Nanobody mutations at an acidic, partly hydrophobic site on a Collinsella protein

A surface that mixes carboxylates with exposed hydrophobic side chains poses a chemical problem: a binder has to cover the nonpolar patches without stranding the neighboring charges away from water or a polar partner. Such a surface formed the site on this target, a polymerase beta nucleotidyltransferase domain-containing protein from Collinsella. All structures were modeled, so every effect on binding is a prediction rather than a measurement.

Target sequence: MSDKVDAILKKSIDDVARDVPGYRSVLTRREAIAVARRVLALFPVTAAALFGSFARGEQTDKSDLDFLISFSPSARAGDVEDVRVALEYATGRGVDVVSTLDGQSRQFRDSATRDGVKILG

Starting nanobody (VHH) sequence: QVQLQESGGGLVQAGGSLRLSCAASGTISRILSMGWYRQAPGKEREFVATITIGGRTRYADSVKGRFTISRDNAKNTVYLQMNSLKPEDTAVYYCAVLVLNGIITRYWGQGTQVTVSS

Modelled complex:
Amino acid sequence: MSDKVDAILKKSIDDVARDVPGYRSVLTRREAIAVARRVLALFPVTAAALFGSFARGEQTDKSDLDFLISFSPSARAGDVEDVRVALEYATGRGVDVVSTLDGQSRQFRDSATRDGVKILG
Amino acid sequence: QVQLQESGGGLVQAGGSLRLSCAASGTISRILSMGWYRQAPGKEREFVATITIGGRTRYADSVKGRFTISRDNAKNTVYLQMNSLKPEDTAVYYCAVLVLNGIITRYWGQGTQVTVSS
């Protein structure tokens, strides 16, 4: 797992360095969690979970990643968007970050709670 | 070091339009994203819009449909077209740029005032 995660990160970083348009790598749920854990360690994040198709094991090569992320009180304006961007470049996938379940639909809240797979916290 | 220069703010009547610009200069290996935040008096700075290097955009719900973010990669410049302006859009608007120079760092502009009169 560690060697595979390193390879994913290296390719994504190389693609950014060469100004290559974003690509969608083939990722398993386990790989996505491992990559995300490494990225989120760089931010003031206290808890994180994966949800959506990746959490259910139903992902395709076109699936986006969905994260529910809790930030520490020391978080600053822009941290949410910075995390989203960093995760997109690290995984080569579109990424959605939700920092609160407040304001989300009931169906969304139920799905996140039911399907969530812990990354941190 | 990265420097950000915002421009395009000012006073405008409700229903009017403004276009903000932010140019990034300095030691830049790669810009990952550019965006706009705003801060009204007595409030916390809030997200407005962002555009990634790949062109993916995201907007705050309060501005969706009225504001359009775009970029000119050749000039390292981001724009915010603000249409159908409302008094509640009154704020200092800050450019924010996420840069990869060996590490990932976020830079802020000094801010440009937007005032929307009724």
């Amino acid at each position: 797992m560690s060697d595979k995660v390193d390879a994913i990160l290296k390719k994504s970083i190389d693609d950014v360095a060469r100004d290559v348009p974003g690509y969608r790598s083939v990722l398993t749920r386990r790989e996505a969690i491992a990559v995300a854990r490494r990225v989120l360690a760089l931010f003031p994040v206290t808890a994180a979970a994966l949800f959506g198709s990746f959490a259910r094991g139903e992902q395709t090569d076109k699936s986006d990643l969905d994260f529910l992320i809790s930030f520490s009180p020391s978080a600053r304006a822009g941290d949410v968007e910075d995390v989203r961007v960093a995760l997109e470049y690290a995984t080569g996938r579109g990424v959605d970050v939700v920092s609160t379940l407040d304001g989300q639909s009931r169906q969304f809240r139920d799905s996140a709670t039911r399907d969530g797979v812990k990354i941190l916290g | 070091q990265v420097q950000l220069q915002e421009s395009g703010g000012g006073l405008v009547q409700a229903g009017g339009s403004l276009r903000l610009s932010c140019a990034a200069s300095g030691t830049i290996s790669r810009i990952l994203s550019m965006g706009w935040y705003r801060q009204a008096p007595g409030k916390e700075r809030e997200f407005v819009a962002t555009i990634t290097i790949g062109g993916r955009t995201r907007y705050a719900d309060s501005v969706k449909g009225r504001f359009t973010i775009s970029r000119d990669n050749a000039k390292n410049t981001v724009y915010l077209q603000m249409n159908s302006l409302k008094p509640e859009d009154t704020a200092v608007y800050y450019c924010a740029v996420l840069v990869l120079n060996g590490i990932i760092t976020r830079y802020w502009g000094q801010g440009t005032q937007v005032t929307v009169s009724s």

Residues were numbered sequentially along each chain, not by an antibody scheme. In the starting model, the binder's three variable loops (CDR1 to CDR3) met a target helix bearing the acids Glu81, Asp82 and Glu88 alongside Arg84, Val85 and Tyr89. The binder's framework covered nearby target Ala77 and Gly78. At each step, a script applied mutations to the current lead, the best design up to that point, and the variant was compared with it.

1. I53S+R58G+L100Y changed CDR2 and CDR3. Binder Ile53 had rested on target Tyr89, binder Arg58 had formed a salt bridge with target Glu81, and binder Leu100 had grazed target Val16. The variant was predicted to bind worse, and the starting design was kept. No reliable complex emerged, though giving up both a hydrophobic contact and an ion pair was a plausible cause.

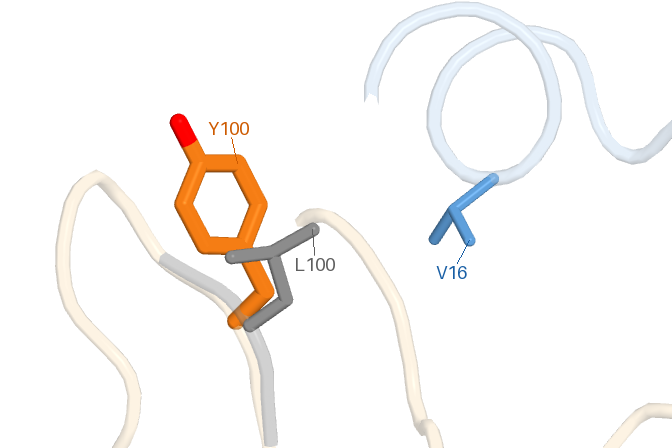
Binder mutation L100Y near target Val16, with the old side chain in gray, the new one in orange and the target in blue. Only one of the repeated predictions is pictured each time, with dashes for its possible hydrogen bonds; the discussion ignores those that don't recur across predictions.

2. R30L+I103D+I104L replaced Arg30 in CDR1, which had paired with target Asp19, and two CDR3 isoleucines that lacked steady contacts. The combination was predicted to boost binding greatly and became the current lead. The binder shifted, setting its Leu30 on target Tyr89 and its Leu104 on target Phe43, while its Asp103 only brushed the target's N-terminus. Binder Leu100 also gained contact with target Leu9. Burying leucines against aromatic rings probably outweighed the lost salt bridge, although no single mutation could be credited.

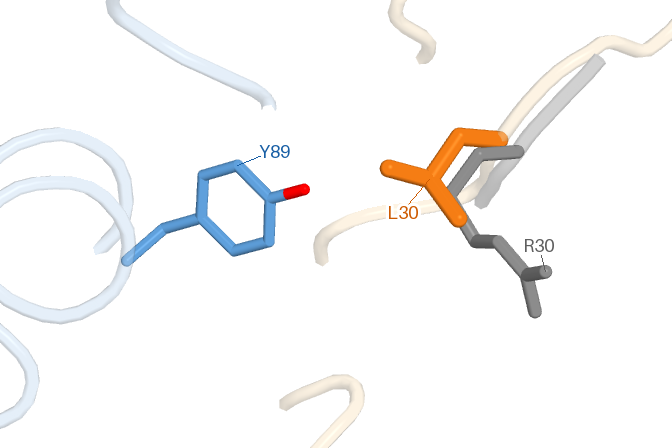
Binder mutation R30L beside target Tyr89.

3. In S29T+R56Y+R58Y, binder Ser29 had lacked a steady partner, whereas the CDR2 arginines had paired with target Glu88 and Glu81, respectively. The result was expected to be a much weaker binder and was dropped. Binder Tyr56 hydrogen-bonded to the backbone of target Gly94, and binder Tyr58 to target Glu88 and the Val95 backbone. However, the pose moved and CDR3 lost its packing against target Leu9, Phe43 and Asp82. Neutral hydrogen bonds were apparently a poor exchange for these contacts and the salt bridges.

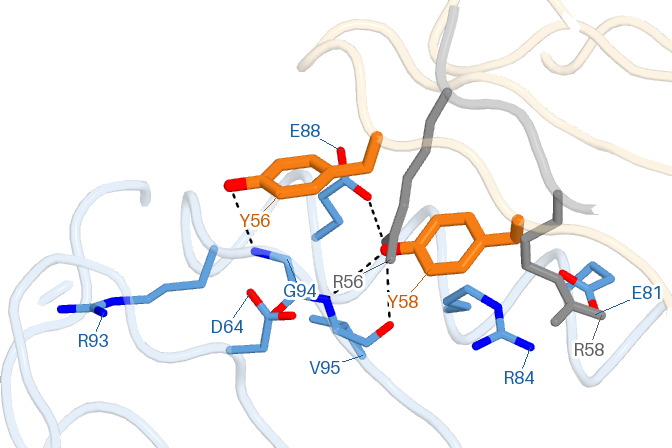
R56Y+R58Y among target Glu81, Arg84, Glu88, Gly94 and Val95.

4. T52V+R56E altered CDR2, where Thr52 had lightly touched target Val85 and Glu88, and binder Arg56 had paired with that same glutamate. These mutations were expected to hurt binding severely and were not kept. Binder Val52 met target Val85, but binder Glu56 placed a negative charge beside target Glu88. Repulsion may have driven the accompanying shift, which separated binder Leu30 from target Tyr89.

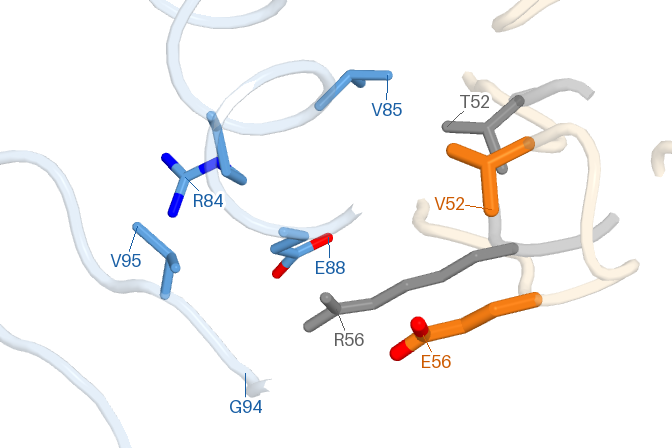
T52V+R56E with target Arg84, Val85 and Glu88.

5. T52K+L104D put charges in place of binder Thr52, at the edge of target Val85 and Glu88, and binder Leu104, which had lain against target Phe43. The pair was predicted to be strongly deleterious, so the current lead stood. The variant could not be placed with confidence. Aspartate would be a poor partner for a phenyl ring, and lysine may have been too long for its position.

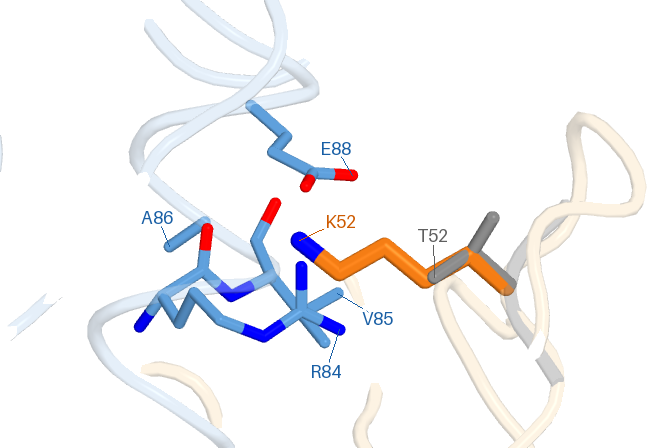
T52K near target Arg84, Val85, Ala86 and Glu88.

6. G54F+L100N added a ring at Gly54 in CDR2, which had made no steady contact, and an amide at Leu100 in CDR3, which had touched target Val5, Asp6 and Leu9. This design was predicted to bind better and was carried forward. In an adjusted pose, binder Phe54 met target Tyr89, while binder Asn100 hydrogen-bonded to target Asp14 and the Ile13 backbone. The gain could have come from the aromatic packing, the new hydrogen bonds or both.

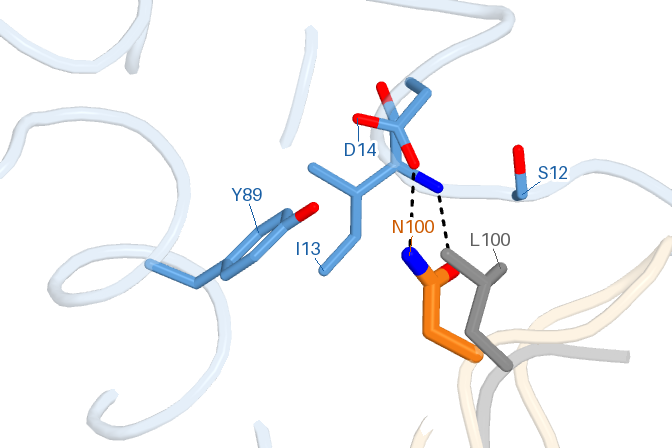
L100N with target Ser12, Ile13, Asp14 and Tyr89.

7. R56L+R106W exchanged two binder arginines for hydrophobic residues. Arg56 had formed salt bridges with target Asp64 and Glu88, and Arg106 in CDR3 with target Asp6, Asp79 and Asp82. The exchange was predicted to diminish binding sharply and was discarded. Modeling gave no dependable pose, but neither replacement could have balanced the charge of those carboxylates.

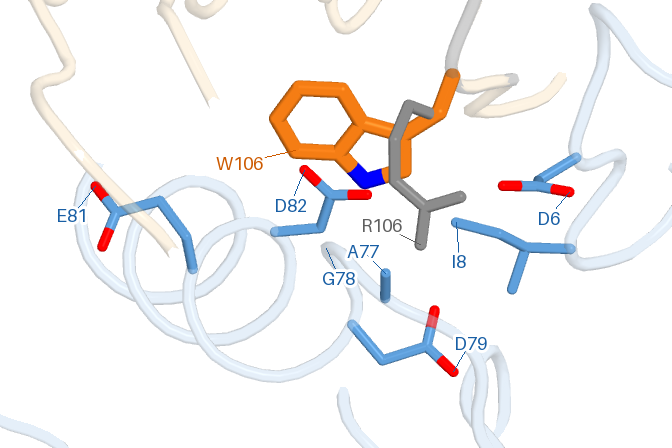
R106W amid target Asp6, Ala77, Gly78, Asp79 and Asp82.

8. T50H+T52W enlarged two CDR2 threonines that had sat against target Glu81 and Val85, respectively. Predicted to bind far worse, the variant was set aside. Its position on the target was unresolved, and one possible reason was that the rings needed more room than the helix face allowed.

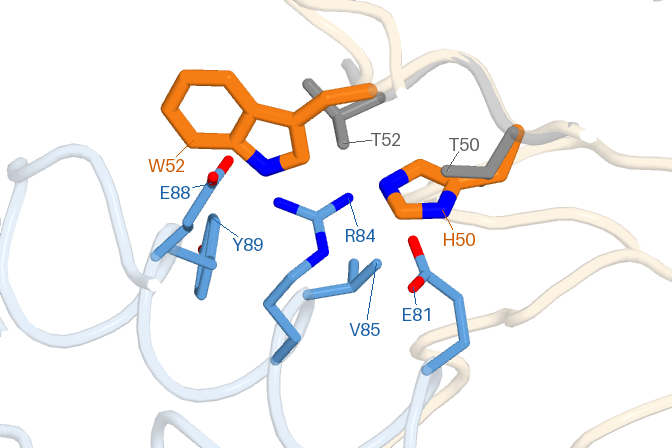
T50H+T52W with target Glu81, Arg84, Val85, Glu88 and Tyr89.

9. R58S+R106K shortened binder Arg58, the partner of target Glu81, and put lysine at binder Arg106, amid target Asp6, Asp79 and Asp82. The mutations were expected to hurt binding and were not adopted. Binder Ser58 scarcely reached target Glu81. Binder Lys106 kept a backbone hydrogen bond to target Asp6, but of the salt bridges only that to target Asp82 survived. This suggested that a compact amine could not span the acidic cluster as arginine's broad guanidinium group had, although losing binder Arg58 may also have mattered.

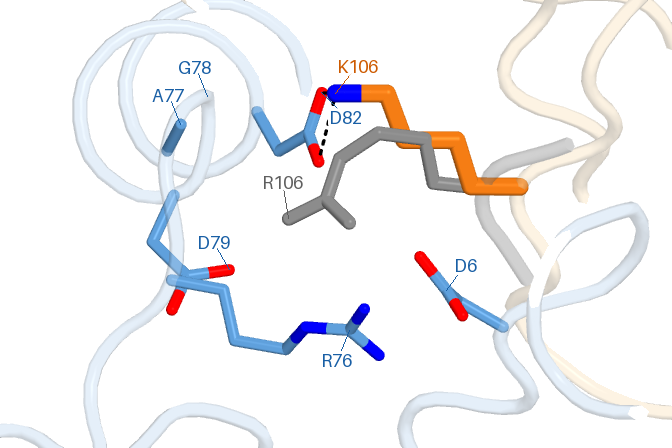
R106K with target Asp6, Gly78, Asp79 and Asp82.

10. T50H+T52H+N100W replaced the binder threonines facing target Glu81 and Val85, together with the asparagine bonded to target Ile13 and Asp14. The variant was expected to be a weaker binder, leaving the current lead in place. In a shifted pose, binder His52 fitted against target Val85, Glu88 and Tyr89, so a ring could be accommodated there. Binder His50 made only glancing contact, however, and binder Trp100 lay on target Lys10 without the asparagine's hydrogen bonds. Those losses likely exceeded the gain.

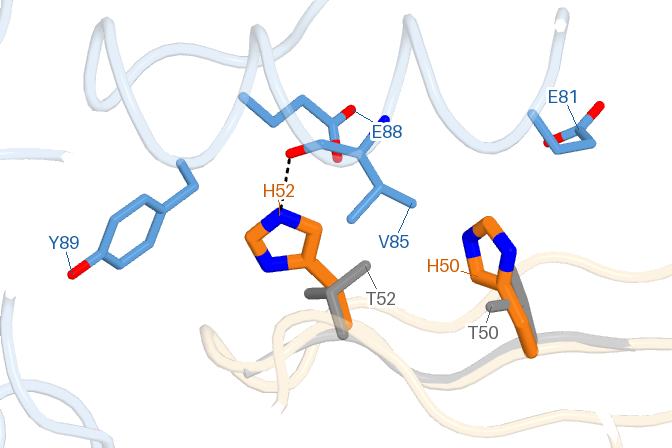
T50H+T52H beside target Glu81, Val85, Glu88 and Tyr89.

11. L98H+N101E+R106Y fell within CDR3. Binder Leu98 had covered target Asp82 and Val85, binder Asn101 had skimmed target Ser12, and binder Arg106 had engaged the target's aspartate cluster. The set was predicted to be highly deleterious and was rejected. No trustworthy pose was obtained. Removing a positive charge and adding a negative one would be unfavorable near so many acids, and histidine may have covered the valine less well.

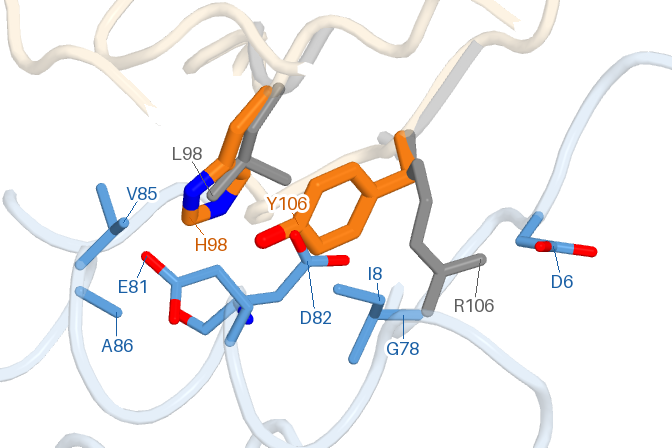
L98H+R106Y near target Asp6, Gly78, Asp82 and Val85.

12. R56Q+Y107F neutralized binder Arg56, which had paired with target Asp64 and Glu88, and removed the hydroxyl from Tyr107 in CDR3, which had touched target Val5. The mutations were predicted to diminish binding greatly and were not retained. Binder Gln56 only brushed target Glu88 and Gly94, and binder Phe107 had no lasting contact. The lost salt bridges seemed the likelier cause, in keeping with the earlier replacements of this arginine.

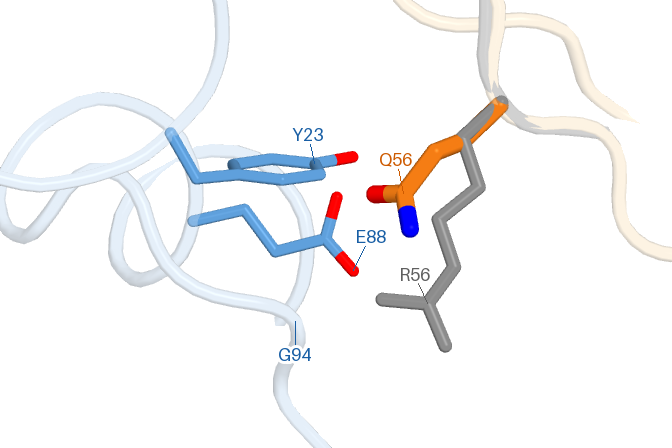
R56Q with target Tyr23, Glu88 and Gly94.

13. L32F+F54R changed Leu32 in CDR1 and Phe54 in CDR2, both of which had leaned on target Tyr89. The design was predicted to bind much worse and was dropped. Binder Phe32 reached target Ile13 and Tyr89, but binder Leu30 lost its contact with that tyrosine, and binder Arg54 made only marginal contacts. The larger residue at binder position 32 may have disturbed the fit around the target ring, with the arginine offering little in return.

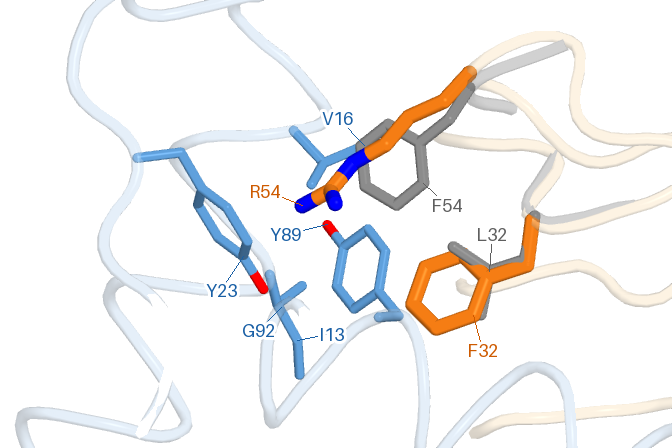
L32F+F54R among target Ile13, Tyr23, Tyr89 and Gly92.

14. S33G+R58H+G102S involved all three loops. Binder Ser33 had contacted target Val85, binder Arg58 had paired with target Glu81, and binder Gly102 had hovered by target Lys10 to Ser12 and Asp15. Together the mutations were expected to hurt binding badly, and the current lead was unchanged. The binder moved, bringing its His58 onto target Phe43 and Pro44 and its Gly33 near target Leu42. Loss of the arginine's salt bridge may have freed CDR2 from the helix.

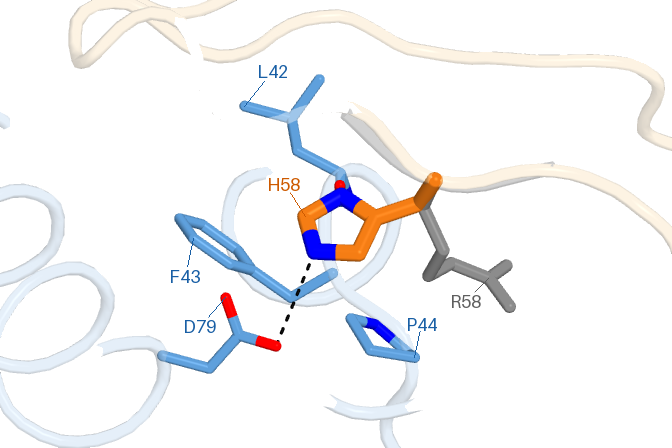
R58H with target Leu42, Phe43, Pro44 and Asp79.

15. L32F+T50I+F54L reshaped binder Leu32 and Phe54, both on target Tyr89, and binder Thr50, against target Glu81. This variant was expected to be a far weaker binder and went no further. Without a credible pose, the cause remained uncertain. Phenylalanine may again have crowded its neighbors, and isoleucine had no hydroxyl to offer the target glutamate.

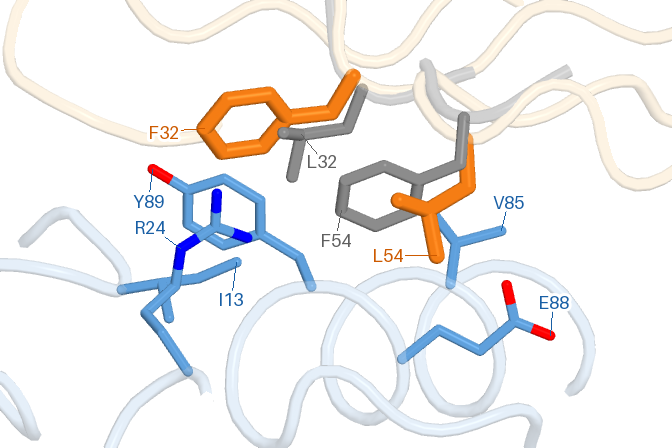
L32F+F54L near target Ile13, Val85, Glu88 and Tyr89.

16. R56H+N100R+D103Q redistributed charge. Binder Arg56 had paired with target Asp64 and Glu88, binder Asn100 had bonded to target Ile13 and Asp14, and binder Asp103 had formed a salt bridge with target Lys10. The combination was predicted to be deleterious and was not kept. Binder Arg100 gained a salt bridge to target Asp14, while binder His56 and Gln103 hydrogen-bonded to target Glu88 and the Lys10 backbone, respectively. Meanwhile, binder Leu30, Phe54 and Leu104 lost their aromatic partners. The new polar contacts apparently did not repay the lost packing and ion pairs.

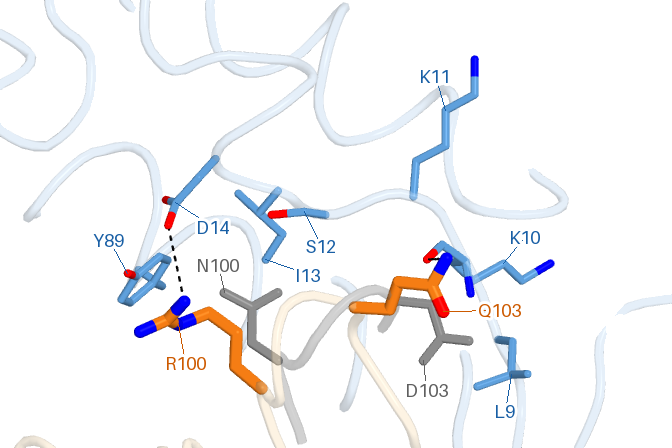
N100R+D103Q with target Lys10, Ile13, Asp14 and Tyr89.

17. S33G+F54A+G102D trimmed binder Ser33 and Phe54, which had rested on target Val85 and Tyr89, and added an acid at binder Gly102, which had lain loosely by target Lys10, Lys11, Ser12 and Asp15. The set was predicted to be beneficial, and the variant became the current lead. Binder Gly33 and Ala54 made little contact, but binder Asp102 formed a backbone-to-backbone hydrogen bond with target Ser12, and binder Leu32 gained packing on target Ile13. The phenyl ring at binder position 54 was therefore dispensable in this combination. Smaller side chains may have let the loops settle, and replacing glycine may have steadied CDR3.

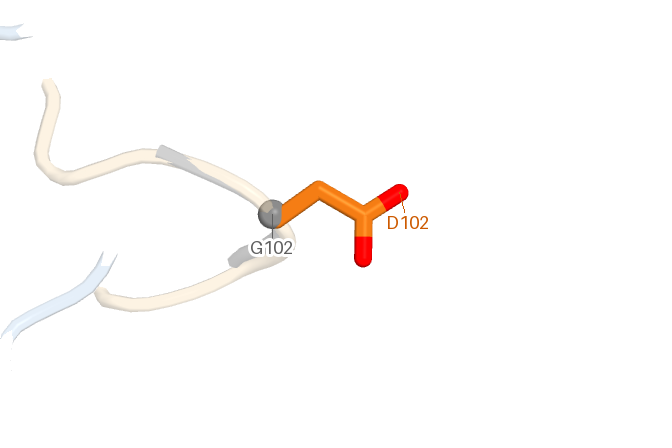
Close-up of binder mutation G102D.

18. L32S+T105N replaced binder Leu32, which had bridged target Ile13 and Tyr89, and Thr105 in CDR3, which had touched target Ala7. The pair was predicted to diminish binding markedly and was discarded. The complex could not be modeled with confidence, but serine was probably too small and polar to fill the leucine's hydrophobic niche.

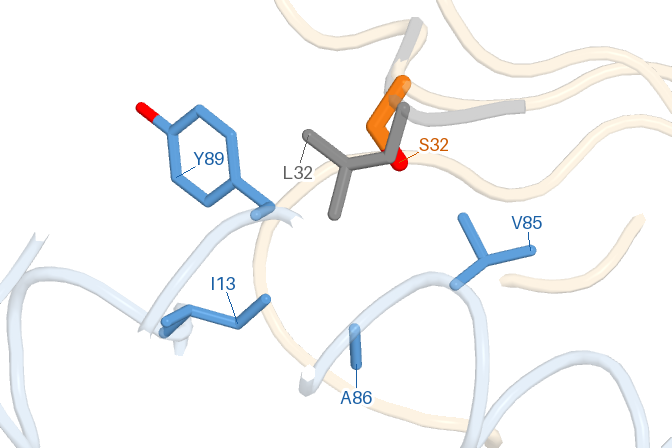
L32S with target Ile13, Val85, Ala86 and Tyr89.

19. N100L+L104E+T105M altered CDR3. Binder Asn100 had hydrogen-bonded to target Ile13 and Asp14, binder Leu104 had nestled among target Leu9, Ile13 and Phe43, and binder Thr105 had met target Ala7. The variant was predicted to bind far worse and was not adopted. In a displaced pose, binder Glu104 paired with target Arg76, binder Met105 took over target Phe43, and binder Leu100 found no steady partner. The backbone bond from binder Asp102 to target Ser12 also disappeared. A carboxylate at a hydrophobic position, along with the loss of the asparagine's bonds, probably pulled the loop out of register.

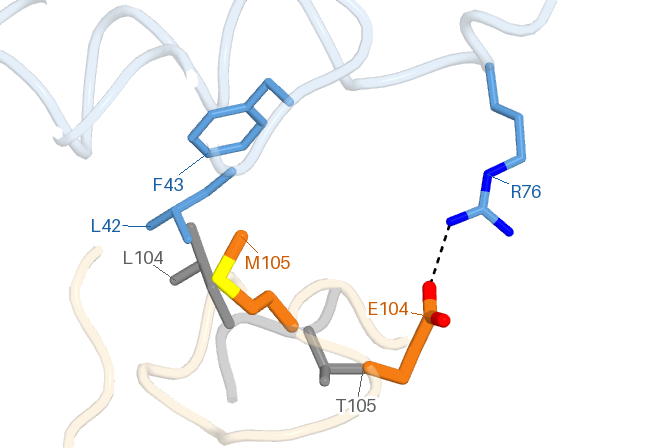
L104E+T105M near target Leu42, Phe43 and Arg76.

The best design overall came from step 17. It carried R30L+S33G+G54A+L100N+G102D+I103D+I104L relative to the starting nanobody and was predicted to bind far better, with a confidently modeled interface.

Final nanobody sequence: QVQLQESGGGLVQAGGSLRLSCAASGTISLILGMGWYRQAPGKEREFVATITIAGRTRYADSVKGRFTISRDNAKNTVYLQMNSLKPEDTAVYYCAVLVNNDDLTRYWGQGTQVTVSS

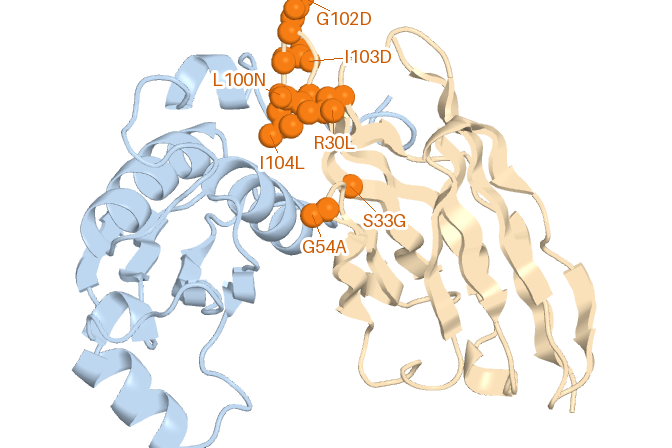
The whole final complex, with the target in pale blue, the binder in pale orange and the side chains that differ from the start as orange spheres.

Because mutations always came in groups, the preferences of individual positions could only be inferred. The predictions most consistently favored binder arginines facing the target's acids: Arg56 at target Glu88, Arg58 at target Glu81, and Arg106 among target Asp6, Asp79 and Asp82. Every variant that replaced one of them was predicted to bind worse, including one with lysine at position 106. Not every salt bridge was needed, since binder Arg30 gave way to leucine in a favored design.

For the nonpolar patches, the predictions favored leucines, with binder Leu30 and Leu32 on target Tyr89, binder Leu98 on target Val85, and binder Leu104 among target Leu9, Ile13 and Phe43. They also favored compact hydrogen-bonding residues, with binder Thr50 and Thr52 at target Glu81 and Glu88, and binder Asn100 at target Ile13 and Asp14. Small residues sufficed at binder positions 33 and 54. CDR3 and the adjoining framework ran along the target's N-terminal loop, where binder Asp102, Leu104, Arg106 and Trp108 paired backbone to backbone with target Ser12, Lys11, Asp6 and Lys4, respectively.

The predictions disfavored binders with an acid at position 56 or 104, phenylalanine or serine at 32, or bulkier or purely hydrophobic residues at 50 and 52. Overall, they favored keeping the arginine salt bridges, leucine packing and backbone pairing together over trading any of them for new contacts elsewhere.